# Helical contacts between a minibinder and phosphatase NudJ

The binder covered a largely acidic surface of phosphatase NudJ, made up of a glutamate-rich helix, the edge of a neighboring strand and loops bearing further carboxylates. This 69-residue minibinder laid its first helix across the site, while its third helix reached one of the acidic loops. Every structure and outcome described here was predicted, and none came from a measurement.

Target sequence: MNKRWTPHATVATIVVRDDRFLMVEELSGGEAVFNQPAGHIEAGETVEAAAIRETLEETGWHVAITGLLGLYTYTAPANGITYHRYCLIGEATNHDPNAELDEGIIGPQWLTIEELRASKRLRSPMVLTCAEDYISGRHYPLDIITEHP

Starting binder sequence: SPNLSPRQRALIAAAEAMYKARKVLRREFYKEFLELVGKDPKAIKALIKKYLEAGVSSEATLRFVERFQ

Folding the sequences together gives this model.
Amino acid sequence: MNKRWTPHATVATIVVRDDRFLMVEELSGGEAVFNQPAGHIEAGETVEAAAIRETLEETGWHVAITGLLGLYTYTAPANGITYHRYCLIGEATNHDPNAELDEGIIGPQWLTIEELRASKRLRSPMVLTCAEDYISGRHYPLDIITEHP
Amino acid sequence: SPNLSPRQRALIAAAEAMYKARKVLRREFYKEFLELVGKDPKAIKALIKKYLEAGVSSEATLRFVERFQ
């Protein structure tokens, strides 16, 4: 019986304060790149819970999710893996500066849209696309996502 | 923000609990891996599988292992 093709289900979170985006500097293939706080949704985990967890694990920031920016697809050229990204909008609530971050994470940075536009070190085209969509005012209420246990 | 709902506070607390639990599992994995590195490749493969099935982040696990290859 042939196995059905499946994408990688992921979250990413836009968090903005004082006109700056919360970004993660991380090692990817031996190079330092920027991404939104992001990662795979784990088995049994809701989209909202995954976004909160990944943001904590990668930046030490606690966030409350307030909306959905959009659903994005991207097939990475390096490995041919297709990602389905739920890009959420969150508000930073508290920072634990002593949080032990995930392996390979250099740390969080707060970057302006101008710095993102100028960067040659974004992890993928989705990083800037999501930031620009946020600037354009794109926003959906969180209840567009229904989670059934 | 001081305007968090009870539901939002519960979700943040749950995320913190999961973060702490995965950190403990990750430290256990690192300790066991370091005892095997350079000694037993088959045991290392079994160890990696065990901890990935236990919910240690696959990306963090692979990044750690990569440092020793």

## Helix 1 along the acidic surface

The first variant carried A14Q, at a helix 1 alanine that had no stable contact with the target. It ranked higher than the starting design and became the running best. Gln14 had no consistent partner in this model either, and binder Ile12 lost its packing against target Val63, so the contacts did not explain the gain.

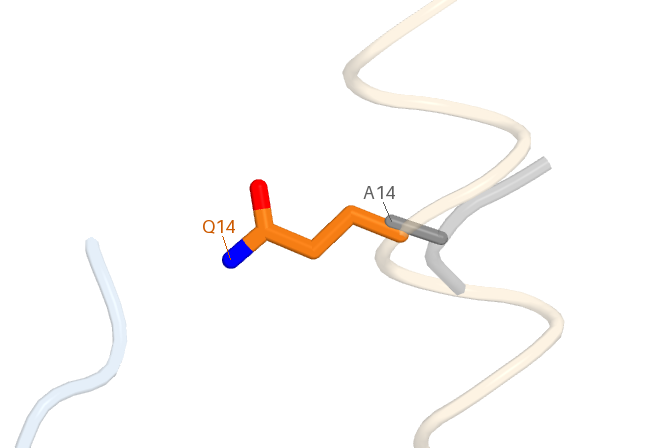
The A14Q site, with the old side chain in gray and the new one in orange; target residues, blue in other close-ups, were too distant to draw. Each close-up shows one of several predicted models, with close polar atoms joined by dashes; the text counts only contacts that most of the models share.

R27K and Y30K were made together farther along the helix, where Arg27 formed a salt bridge with target Glu100 and Tyr30 grazed target Glu103. The ranking was essentially unchanged, and the pair was not kept. Lys30 paired with Glu103, but Lys27 only brushed Glu100, and binder Tyr19 and Lys23 also lost their contacts with that residue. Gains and losses along the acidic loop may have canceled.

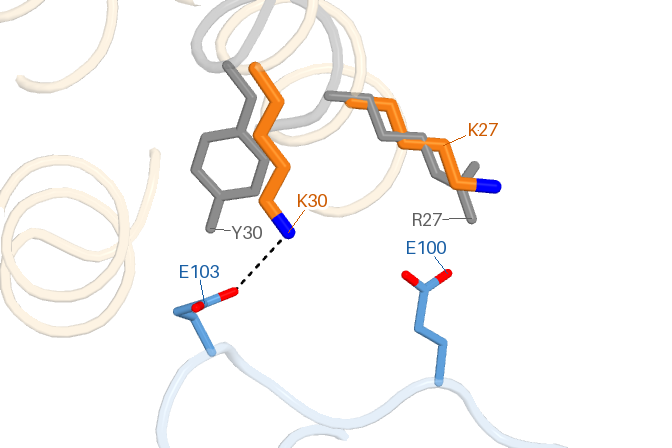
R27K and Y30K beside target Glu100 and Glu103.

Near the beginning of helix 1, R7V replaced an arginine that was salt-bridged to target Glu48. This mutation was computed to be unfavorable and was dropped. Val7 made no lasting contact with the target. A short, uncharged side chain cannot replace an ion pair, and that loss probably outweighed gains elsewhere, such as a hydrogen bond from binder Glu16 to target His62.

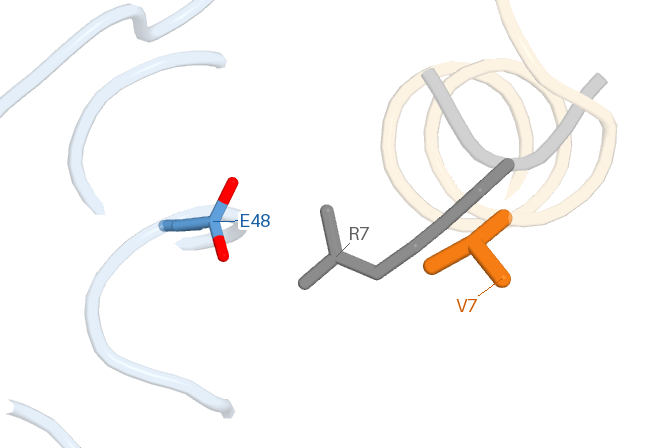
R7V shown with target Glu48.

One turn along, L11A shortened a leucine that rested against the same target Glu48. The variant ranked higher, and Ala11 joined Gln14 in the running best. Alanine still touched Glu48, while binder Arg7 gained packing against target Leu142 and a hydrogen bond to the backbone of target Ile145. Binder Gln8 also bonded to the backbone of target Ile65, although some contacts with target Leu56 and Glu100 were lost. Removing bulk may have let this end of the helix settle closer to the target.

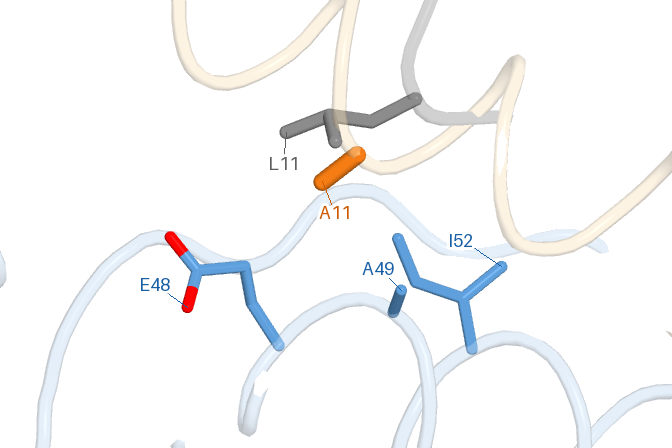
L11A among target Glu48, Ala49 and Ile52.

## The target's acidic loop and the binder's N-terminus

Y30K was then made alone, replacing the tyrosine that lay at the margin of target Glu103. It ranked about level with the running best and was set aside. Lys30 again formed a salt bridge with Glu103. An exposed ion pair may earn little more than it costs to pull both charges away from water.

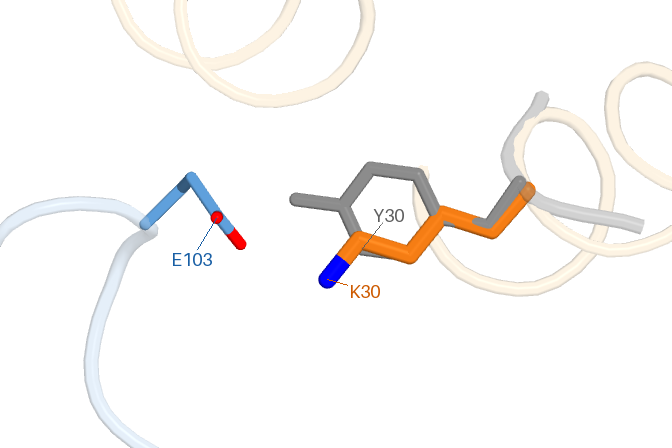
Y30K next to target Glu103.

R26F put an aromatic ring in place of the arginine paired with target Asp102. The computed effect was neutral, so the running best stood. Phe26 found no regular partner, but binder Lys23 took up a salt bridge with Asp102 and a hydrogen bond to the backbone of target Glu100. This handover may have offset the loss of both the Arg26 bridge and one between binder Glu59 and target Arg123.

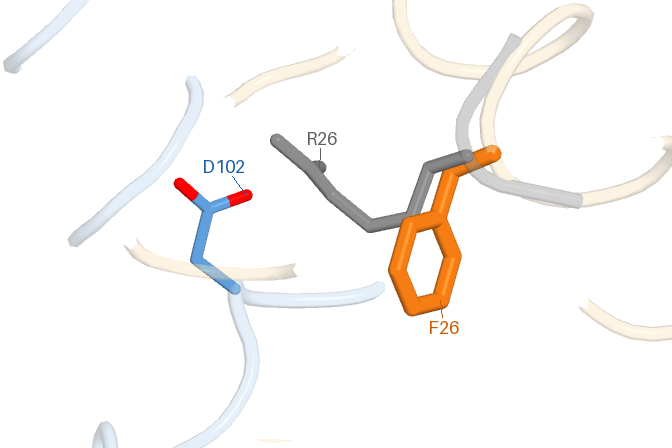
R26F shown with target Asp102.

At the binder's N-terminus, S1H changed a loop serine that only skimmed target Glu91. The ranking hardly moved, and the mutation was not carried forward. His1 lay against target Thr93, but a contact from a presumably mobile chain end seemed to add little.

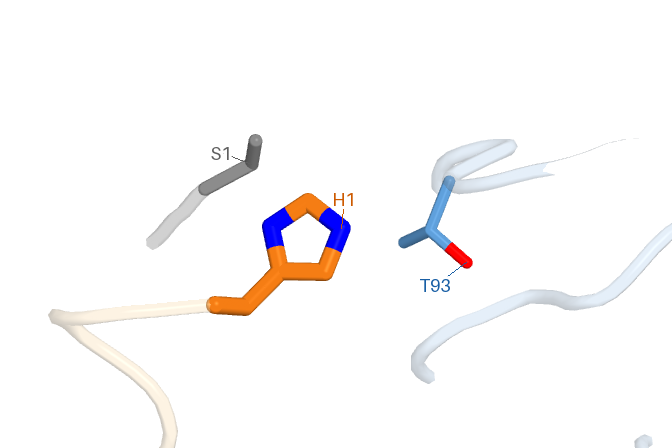
S1H near target Thr93, with the old binder laid onto the new pose.

## The middle of helix 1 and its neighbors

R22Y and R27N replaced two arginines at once. Arg22 formed salt bridges with target Glu42 and Glu57 while lying against the like-charged target Arg53, and Arg27 paired with target Glu100. The variant ranked lower and was discarded. Tyr22 leaned on Glu57 and hydrogen-bonded to target Asp102, Asn27 had no stable contact, and binder Arg26 picked up Glu100. Losing positive charge against this acidic patch was the likely cost, though it could not be assigned to either mutation alone.

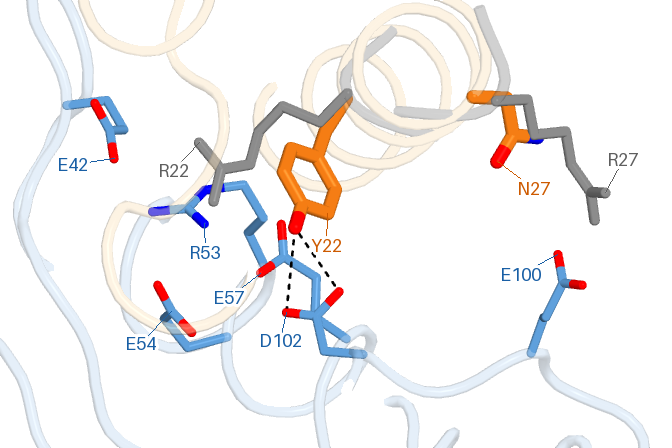
R22Y and R27N with target Glu42, Arg53, Glu54, Glu57, Glu100 and Asp102.

The next variant combined Q14N and A15L. In the running best, Gln14 by now hydrogen-bonded to target Thr46 and the backbone of target Gly44, and it touched target Ala49. Ala15 nestled against target Ala49, Ile52 and Arg53. The pair was computed to be strongly unfavorable and was rejected. The binder could not be placed reliably, so no new contacts could be read. Leucine plausibly overfilled the space against the target helix, though the shorter reach of asparagine may also have mattered.

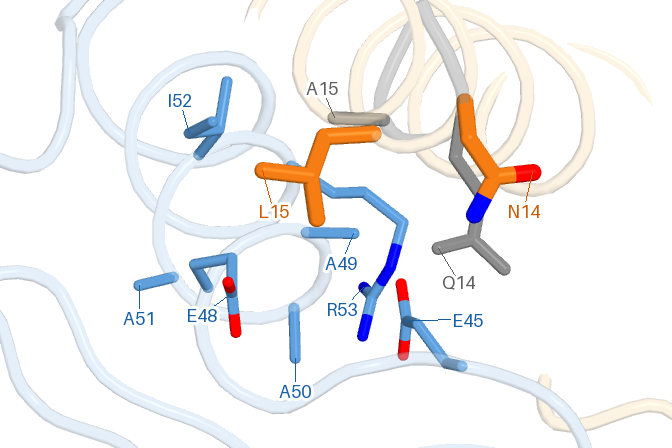
Q14N and A15L laid onto the earlier design's pose, near target residues including Glu45, Ala49, Ile52 and Arg53.

## Helix 3 and the polar rim

L4Y and R63K altered opposite edges of the interface. Loop residue Leu4 lightly touched target Ala64. Arg63, on helix 3, bridged to target Glu26, bonded to the backbones of target Leu27 and Glu103, and sat near the positive charge of target Arg123. The variant ranked about the same and was not retained. Tyr4 packed against Ala64, while Lys63 kept the Leu27 bond and contact with Glu103 but lost the salt bridge. Added packing or reduced repulsion may have balanced the lost polar contacts.

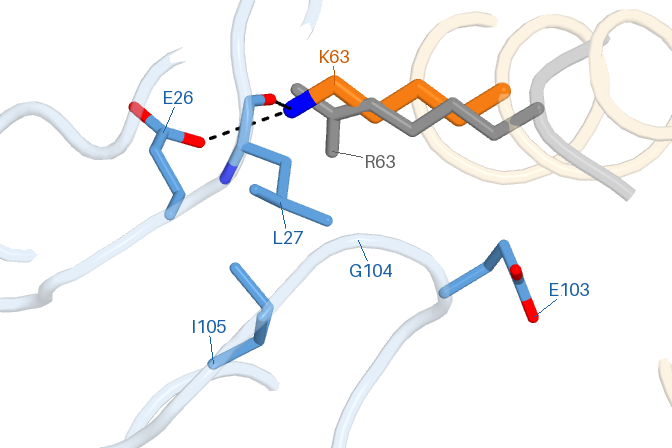
R63K with target Glu26, Leu27, Glu103, Gly104 and Ile105.

Also on helix 3, E59S removed the carboxylate that paired with target Arg123. No clear difference was computed, and Glu59 stayed. Ser59 held no persistent contact, while binder Arg26 gained a bridge to target Glu100. Either the Arg123 pairing was worth little or the new one made up for it.

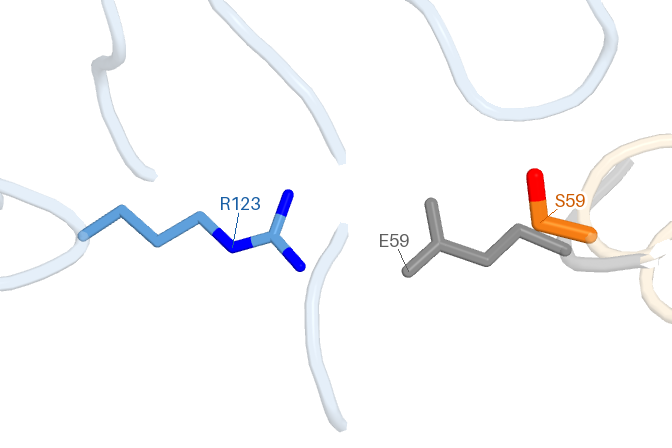
E59S beside target Arg123.

Q14E placed a negative charge on the side chain that bonded to target Gly44 and Thr46. It left the ranking much as it was, and glutamine was retained. Glu14 kept hydrogen bonds to Thr46 and packing against target Ala49, but lost the Gly44 backbone bond. Length and an ability to accept hydrogen bonds perhaps counted for more here than charge.

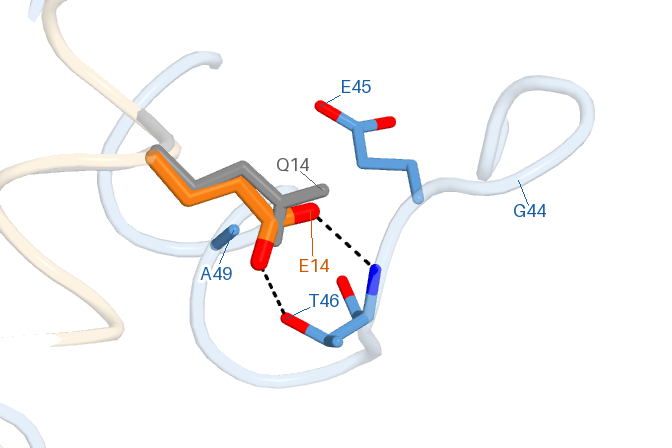
Q14E among target Gly44, Glu45, Thr46 and Ala49.

## Against the target helix

A15V and A60I enlarged two alanines, the first seated against target Ala49, Ile52 and Arg53, the second just reaching target Glu103. This variant ranked far lower and was abandoned. Val15 kept the same neighbors, and Ile60 grazed target Asp102. However, binder Gln14 lost its bond to the target Thr46 backbone, and binder Glu59 left target Arg123 for a place near target His40 and the like-charged Glu54. A branched side chain at position 15 may have pushed the binder out of position, although Ile60 could have contributed.

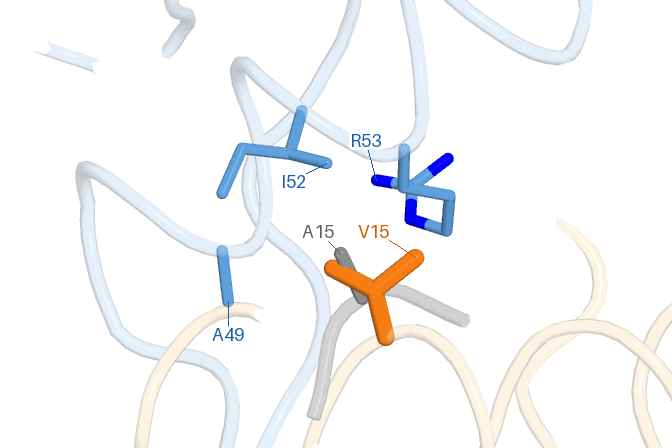
A15V against target Ala49, Ile52 and Arg53.

R7K was paired with A15L, changing both that same alanine and the arginine that engaged target Glu48, Leu142 and Ile145. The result was computed to be highly unfavorable, leaving the running best in place. No dependable binding arrangement emerged. Lysine may have been a poor substitute for arginine, but every variant that enlarged Ala15 had fallen steeply, which suggested crowding as the shared cause.

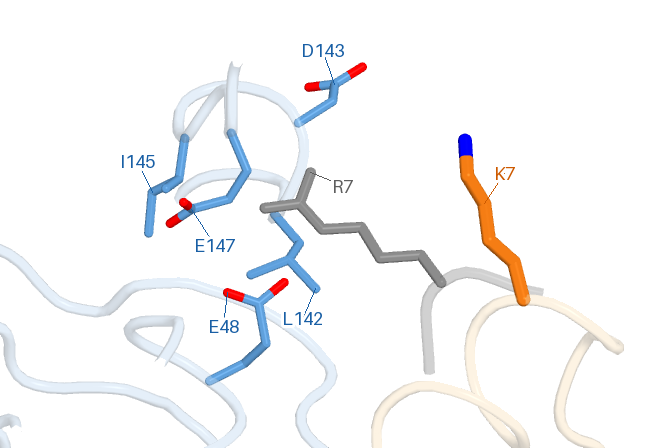
R7K laid onto the earlier design's pose, with target Glu48, Leu142, Asp143, Ile145 and Glu147.

## Helix 1 and the target's carboxylates

R26F and Y30K were next combined, replacing the arginine bridged to target Asp102 and the tyrosine that skirted target Glu103. Together they ranked higher, and both entered the running best. Phe26 now packed against Glu103, while Lys30 only brushed that residue and target Glu100. Binder Lys23 again took over Asp102 and bonded to the Glu100 backbone. Neither mutation had helped alone on the same background. Removing the tyrosine perhaps made room for the phenylalanine one turn away, with lysine restoring the lost positive charge.

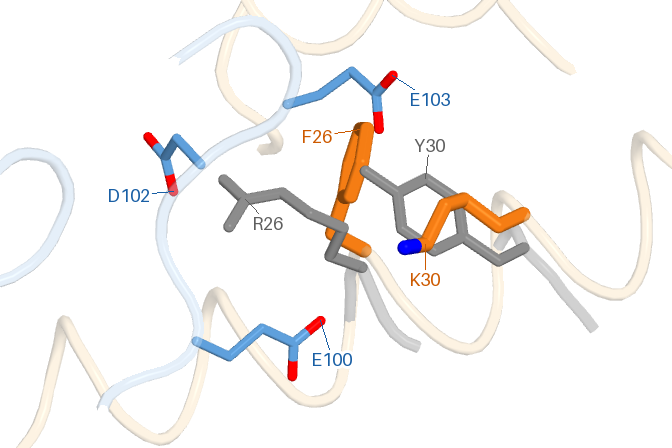
R26F and Y30K with target Glu100, Asp102 and Glu103.

E16N and R22K changed a glutamate in marginal contact with target Leu56 and His62, and the arginine spanning target Glu42 and Glu57. The variant ranked lower and was not adopted. Asn16 remained equally marginal, whereas Lys22 held Glu42 but lost Glu57 and stayed close to target Arg53. The lost bridge was the likelier cause, since lysine spans separate carboxylates less readily than arginine, but the mutations were not tested apart.

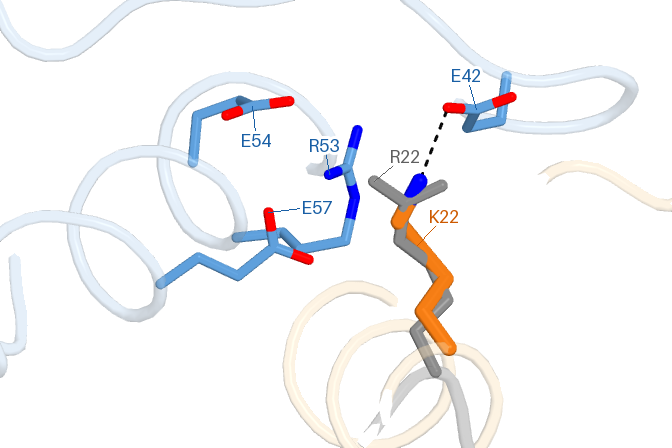
R22K among target Glu42, Arg53, Glu54 and Glu57.

## The interface as a whole

The best design overall carried L11A, A14Q, R26F and Y30K. It ranked far higher than the start, and its interface was predicted with confidence.

Final binder sequence: SPNLSPRQRAAIAQAEAMYKARKVLFREFKKEFLELVGKDPKAIKALIKKYLEAGVSSEATLRFVERFQ

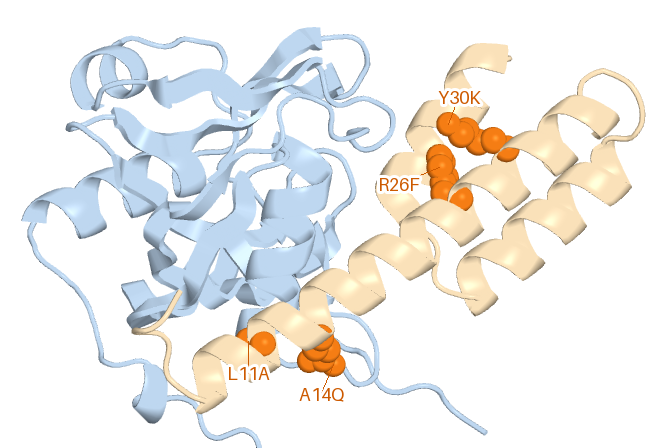
The whole final complex, with the target in pale blue, the binder in pale orange and side chains that differ from the start as orange spheres.

Against the target helix, the predictions favored small side chains, with alanine at binder positions 11 and 15. Beside them, glutamine or glutamate at position 14 reached target Thr46, while binder Met18 and Tyr19, never varied, supplied packing. Arginine was favored at binder position 7, facing target Glu48, and apparently at position 22, between target Glu42 and Glu57.

At the target's acidic loop, the predictions favored binder Phe26 and Lys30 as a pair, with binder Lys23, Arg27 and Arg67 supplying salt bridges. Binder positions 1, 4, 59 and 63 tolerated the changes tried, and an extra salt bridge at the rim did not guarantee a higher rank. The predictions argued against giving up Arg7 or Arg22, and most strongly against bulk at position 15, although positions 15 and 22 were only ever changed alongside another mutation.